# Substitutions in a nanobody designed against an AraC family regulator

The target is an AraC family transcriptional regulator from Phytoactinopolyspora, possibly a single domain of it: MLDDAIGPDGQPVPDLELDLDVPDYVEHALRIIHKNPTEVISTAQLAQQVSIGERSLQLRFKRHLGVTPMAYVRAVRLDRIREILIDSRPGHGPTLDRISREWGFNHYGHFAAEYRNRFGERPNETLRRRPDATAT

The starting binder is a nanobody (VHH): EVQLQESGGGLVQAGGSLRLSCAASGSISGAILVGWYRQAPGKQREVVAVIIGNGMINYVDSVKGRFTISRDNAKNTVYLQMNSLKPEDTAVYYCNVRQFRGSITNEWGKGTLVTVSS

The two are predicted to dock like this:
Amino acid sequence: MLDDAIGPDGQPVPDLELDLDVPDYVEHALRIIHKNPTEVISTAQLAQQVSIGERSLQLRFKRHLGVTPMAYVRAVRLDRIREILIDSRPGHGPTLDRISREWGFNHYGHFAAEYRNRFGERPNETLRRRPDATAT
Amino acid sequence: EVQLQESGGGLVQAGGSLRLSCAASGSISGAILVGWYRQAPGKQREVVAVIIGNGMINYVDSVKGRFTISRDNAKNTVYLQMNSLKPEDTAVYYCNVRQFRGSITNEWGKGTLVTVSS
């Protein structure tokens, strides 16, 4: 059940049963990522902050979370962009191209596709649905 | 804490199909993992299918090619399409969501019974 299988893209297939006993340094890494996801720019940097080797952090993220550290960082960045778009006023918010670049996405088309895959709607659809500012 | 409710279970003949749904009471779009597990009578709960991170999917070997996991993040719902059902698939099916909210949380639904008759 824990055998190393290789997927069609040459990457290890994620384990079906992730180890629920998450080490303290992995939870620490998650806190760092969630606090300032744009300041986490490499796995090596994150590994240094939690005082373990880069390869060890990669292996632990795969074992316990099923993803690489930088894949997790990108997901958190998308979450933050969505929060900004939900709170934006029409006509006064940043352009979608600008906000995507500020959060480290180099190509709008790729950003929009990743956003849609994660949230089930395009970024401009989120922006058009404004929260009710007079909620009671 | 998110509450999870499964639906779509029932009695079906071998070779048939069912679609399970798992509705979450709150957002699961940021989940580390969403998945389906099952527990057959007298056996331990086993993983069936998982979606991890930004869409990596895996299945237990016994369901590959027959089951498809999917999610609709706008509706906070996870699905399991089960085709070519076999009596061995008879089990209570559970939805699972793992999230990070200051620490890792692990939420389970109450389960839905699937019975496959020969």

The site combines a target loop (V13 to V22) with helical surfaces around L30, L65 and R118. Both chains are numbered sequentially, without an antibody numbering scheme. All structures and effects come from computational prediction, and none is confirmed by experiment. Substitutions always refer to the binder, and each mutant is built on the running best, initially the starting nanobody.

## F100S+I104N

In CDR3, F100 rests against target L30, R31 and H34, and I104 against target V22 and L30. When F100S+I104N is introduced, predicted binding declines. The mutant has no reliable placement on the target. Two polar side chains probably cover this largely nonpolar patch poorly.

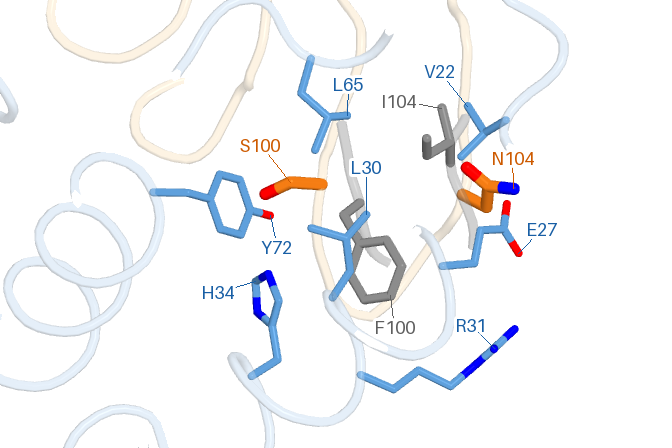
F100S+I104N overlaid on the earlier pose near target V22, L30, R31 and H34, with old side chains gray, new ones orange and target residues blue. Throughout, dashed lines are the polar contacts of just the one model drawn; the text goes by what most predictions agree on, which may be fewer bonds.

## G30E+I32L

In CDR1, G30 grazes target D79 and R118, while I32 contacts target L65. According to the structural model, G30E+I32L greatly decreases binding. No dependable pose emerges. Glutamate may be repelled by D79, although leucine's different branching could also contribute.

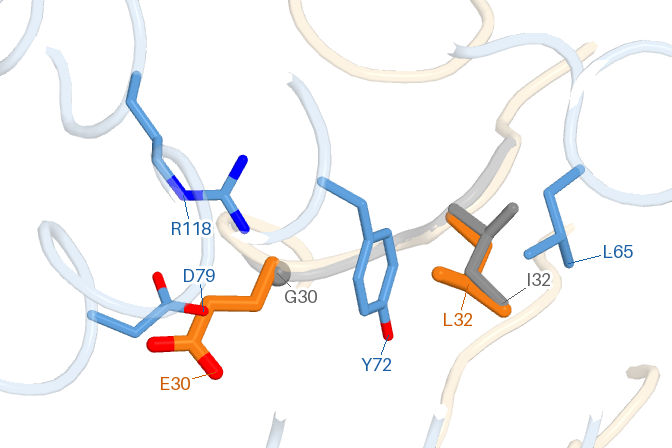
G30E+I32L overlaid on the earlier pose near target L65, Y72, D79 and R118.

## N54D+M56S

In CDR2, N54 brushes target R118 and M56 lies against target P14. With N54D+M56S, the predicted affinity stays about where it was, and the pair is not kept. In a shifted pose, D54 meets target V67 and makes a backbone hydrogen bond with N117, while S56 has no stable contact. Binder R98 gains a hydrogen bond to the target's H64 backbone, so gains and losses may cancel.

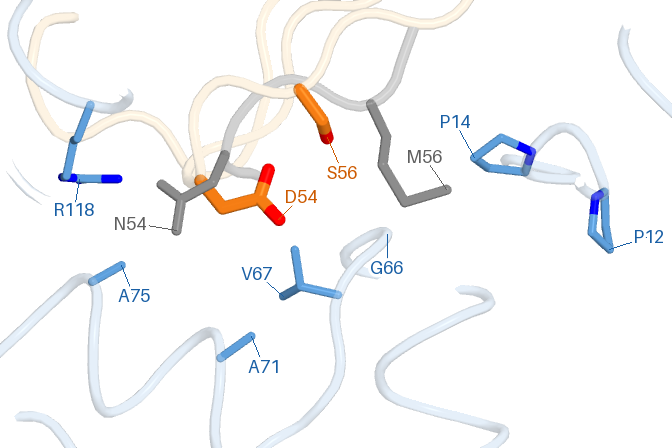
N54D+M56S with target P14, V67 and R118.

## N58K+F100W

CDR2 residue N58 touches target V13 and L16, and F100 covers target L30, R31 and H34. The modelled grip of the N58K+F100W mutant neither tightens nor loosens appreciably, leaving the running best unchanged. K58 contacts target L2 and L16 and forms a salt bridge with D15. W100 keeps phenylalanine's partners and adds E27. A larger ring appears to fit, but the new contacts bring no net benefit.

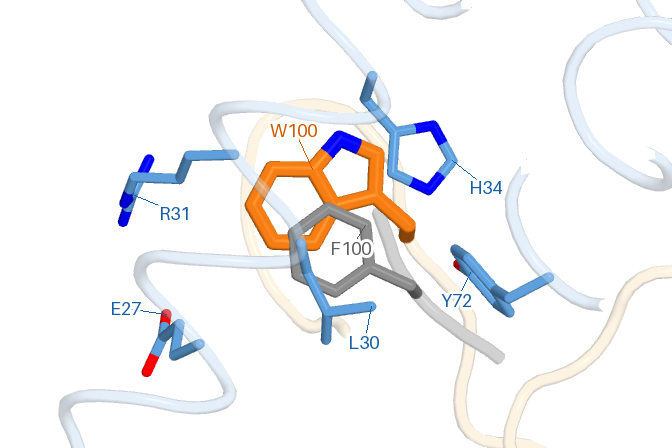
F100W with target E27, L30, R31 and H34.

## I52P+F100M

I52 in CDR2 sits against target P14 and G66, and F100 against the helix bearing L30. For this binder, I52P+F100M is predicted to hinder binding. The pose becomes uncertain. Proline may distort CDR2, or flexible methionine may be a poor replacement for a flat ring.

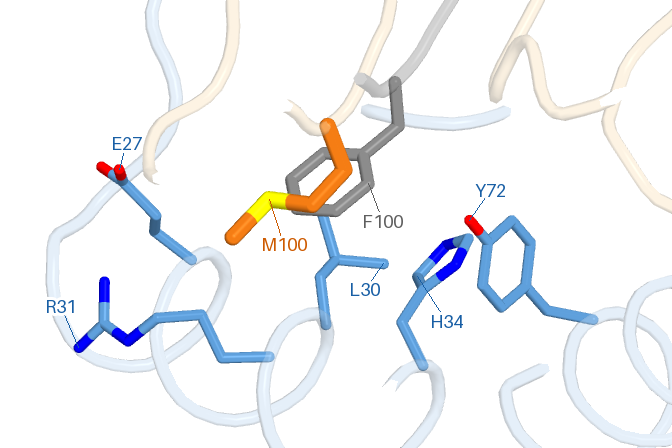
F100M with target L30, R31 and H34.

## L33E+Y59F

L33 in CDR1 has no consistent target contact, and Y59 in CDR2 only skims target L16. When L33E+Y59F is introduced into the running best, computed binding declines. The mutant cannot be positioned with confidence, and the sparse original contacts do not explain why.

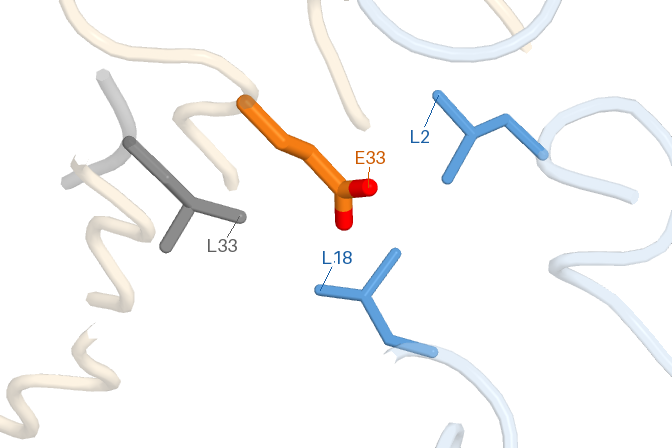
L33E with target L2 and L18.

## S29H

CDR1 residue S29 makes a backbone hydrogen bond with target R118. According to the structural model, S29H decreases binding. No convincing pose remains. Since this substitution stands alone, the loss belongs to histidine, whose ring may crowd the loop's approach to R118.

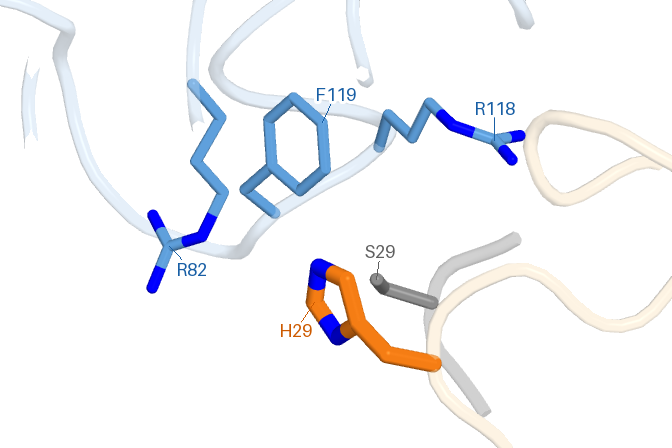
S29H with target R82, R118 and F119.

## N58I+F100Y

N58 lies on target V13 and L16, and F100 on target L30, R31 and H34. With N58I+F100Y, the predicted affinity falls. The binder's placement is unresolved. Isoleucine removes a polar amide and tyrosine adds a hydroxyl to the ring, and either could be responsible.

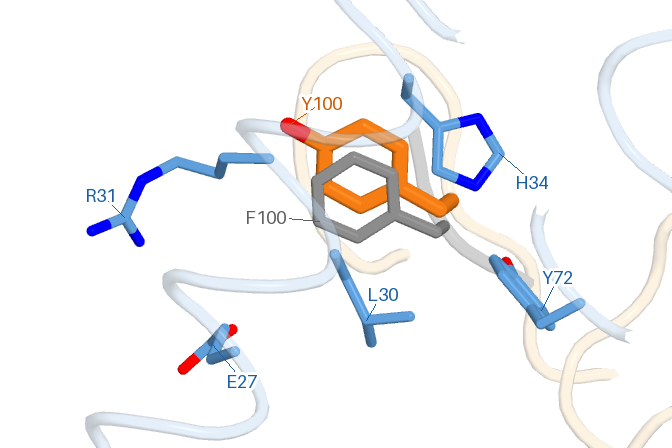
F100Y with target L30, R31 and H34.

## L33F+F100L

L33 lacks a regular partner, whereas F100 engages target L30, R31 and H34. The modelled grip of the L33F+F100L mutant loosens. There is no trustworthy pose to inspect. Leucine may cover the helix less fully than a ring, or added bulk at 33 may interfere.

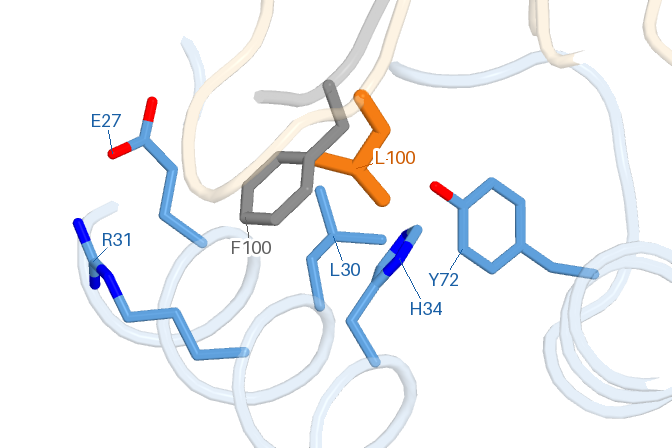
F100L overlaid on the earlier pose near target L30, R31 and H34.

## G53L

G53 in CDR2 makes only glancing contact with target R118. For this binder, G53L is predicted to help binding greatly, and the mutant becomes the running best. L53 nestles against target V67, Y72 and A75 and makes a backbone hydrogen bond with R118. Binder M56 now reaches V67, and R98 bonds to the target's H64 backbone. Leucine probably fills a hydrophobic recess that glycine leaves empty.

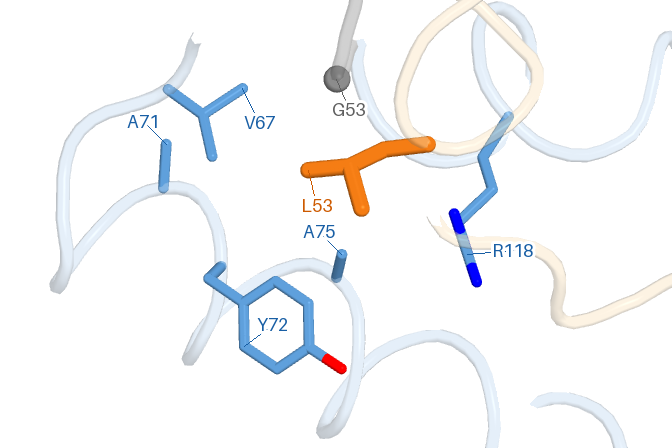
G53L with target V67, Y72, A75 and R118.

## L53G+M56F

L53 occupies the recess formed by target V67, Y72 and A75, and M56 touches target P14 and V67. When L53G+M56F is introduced into the running best, predicted binding declines sharply. G53 merely grazes V67 and R118, while F56 lies on V13 and P14. Binder N58 loses its packing and hydrogen bond with P14. Binder N73 gains a bond to the R118 backbone, but binder R71 comes near that residue's like charge. Emptying the recess is the likeliest cause, given the effect of G53L alone.

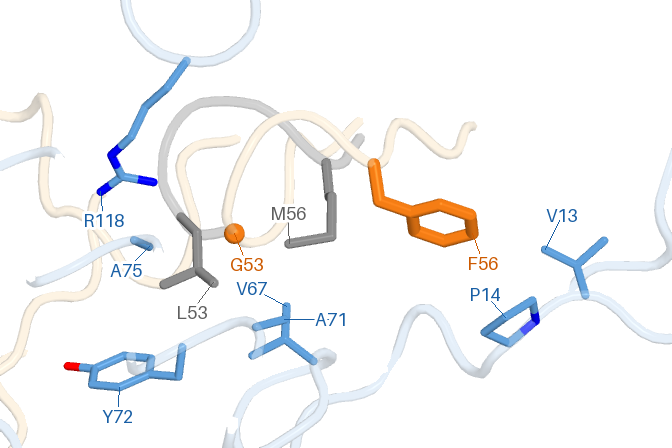
L53G+M56F with target V13, P14, V67, Y72 and A75.

## G30S+M56S

G30 lightly touches target R118, and M56 spans target P14 and V67. According to the structural model, G30S+M56S increases binding, and both serines join L53 in the running best. S30 and its neighbour A31 make backbone hydrogen bonds with R118, and S56 retains P14. Binder N106 gains contact with target L20, while I104 loses packing with E27. Better anchoring of CDR1 is a plausible reason, although neither serine is tested alone.

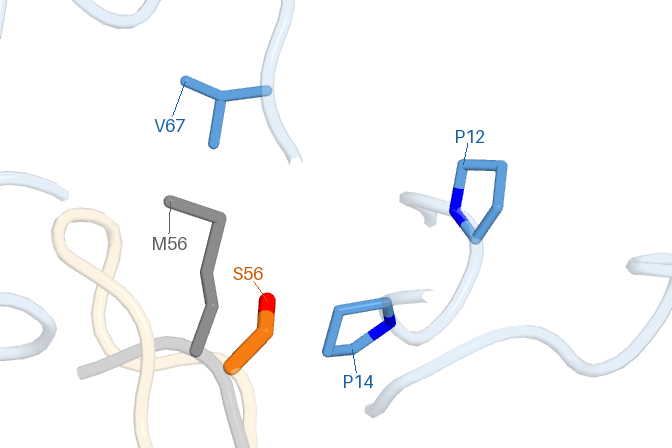
M56S with target P12, P14 and V67.

## S29N+N54W

S29 now only skirts target R82, R118 and F119, and N54 skirts target V67, N117 and R118. With S29N+N54W, the predicted affinity falls steeply. N29 grazes R118 and W54 leans on it, but the pose shifts. Binder S30 and A31 lose their bonds to R118, and framework residue V47 leaves target L16. Extra bulk at either position may dislodge CDR1.

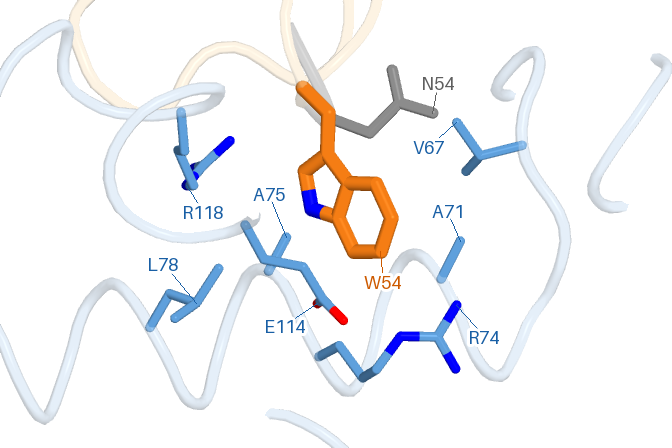
N54W with target V67, A71, A75 and R118.

## G55N+N106F

G55 in CDR2 brushes target N117, and N106 in CDR3 contacts target L20. The modelled grip of the G55N+N106F mutant loosens. N55 bonds to the N117 backbone and binder K64 meets target P8, but F106 finds no lasting partner. The shifted pose sacrifices backbone hydrogen bonds from binder A31 to R118 and from I104 to E27, which probably outweighs the gains.

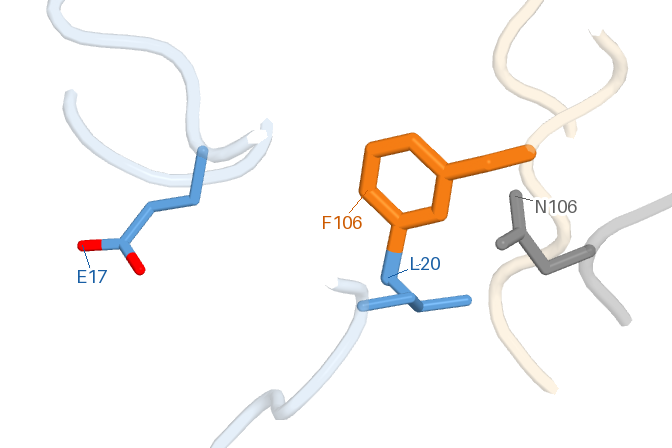
N106F with target E17 and L20.

## L53E+F100L

L53 rests on target V67, Y72 and A75, and F100 on target L30, R31 and H34. For this binder, L53E+F100L is predicted to hinder binding severely. No credible pose is found. Placing a carboxylate in a hydrophobic recess is probably costly, and losing the ring at 100 may add to the penalty.

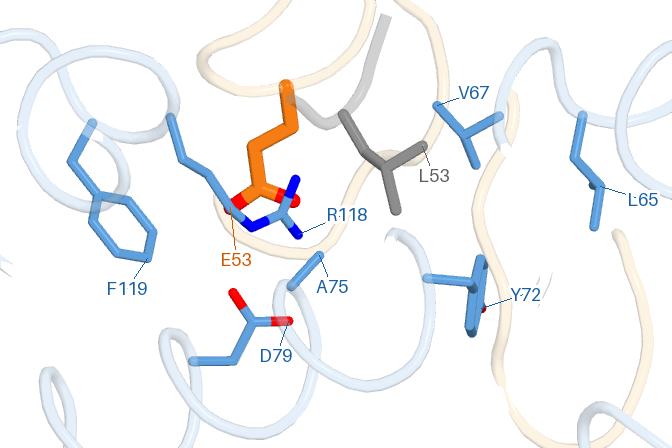
L53E overlaid on the earlier pose near target V67, Y72, A75 and R118.

## L33N+V50I

In the running best, L33 contacts target L18, while V50 in CDR2 just reaches target L16. When L33N+V50I is introduced, predicted binding improves, and both substitutions are kept. I50 takes over packing against L18, which N33 only grazes. Binder I32 loses target L65, and N106 loses L20. The longer isoleucine may suit L18 better, but the two contributions cannot be separated.

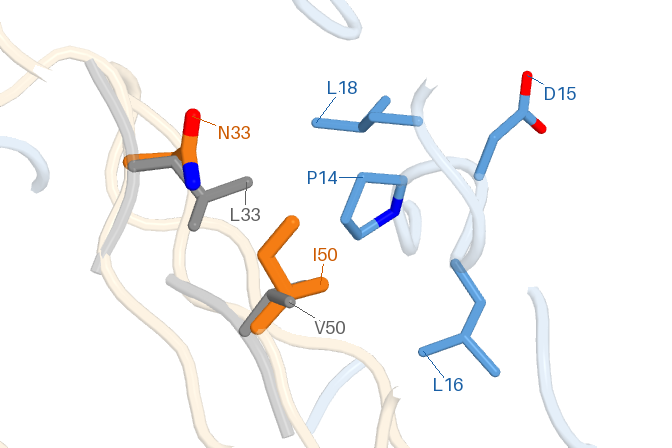
L33N+V50I with target P14, L16 and L18.

## The final design

The overall best carries G30S+L33N+V50I+G53L+M56S. It has a confidently modelled interface and is predicted to bind far better than the starting nanobody.

Its sequence is: EVQLQESGGGLVQAGGSLRLSCAASGSISSAINVGWYRQAPGKQREVVAIIILNGSINYVDSVKGRFTISRDNAKNTVYLQMNSLKPEDTAVYYCNVRQFRGSITNEWGKGTLVTVSS

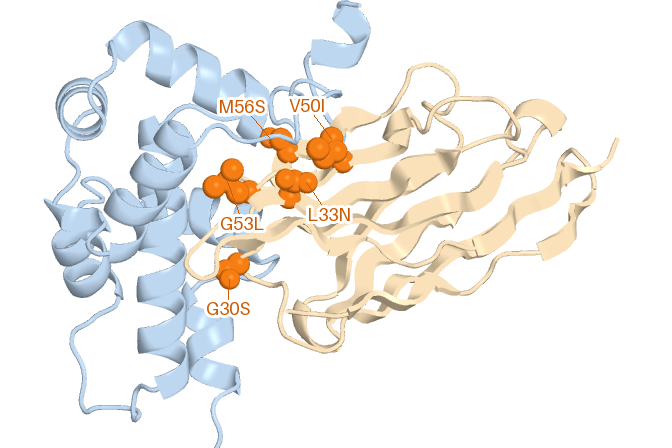
The whole final complex, with the target pale blue, the binder pale orange and side chains that differ from the start as orange spheres.

## What the target wants from a binder

The predictions most clearly favor a hydrophobic side chain at binder position 53, where leucine fits against target V67, Y72 and A75. Glycine there is much poorer, as is the mutant containing glutamate. Nearby, they favor small residues in CDR1, with S30 and A31 making backbone hydrogen bonds to target R118 and I32 resting on Y72. Histidine at 29 is best avoided, and paired substitutions cast suspicion on glutamate at 30 and tryptophan at 54.

Along the target loop, the favored design places nonpolar V47, I50, I52 and V60 against target P14, L16 and L18. Polar S56 and N58 bond to the backbone of target P12 and P14. Position 33 accepts asparagine when accompanied by I50.

In CDR3, the predictions favor keeping F100 against target L30, R31 and H34, hydrophobic I104 against V22 and L30, and R98 bonded to the H64 backbone. Tryptophan appears tolerated at 100. Every mutant with serine, methionine, tyrosine or leucine there fares worse, although each carries a second substitution. Across the interface, new contacts appear not to pay when they come at the expense of the backbone hydrogen bonds to target R118.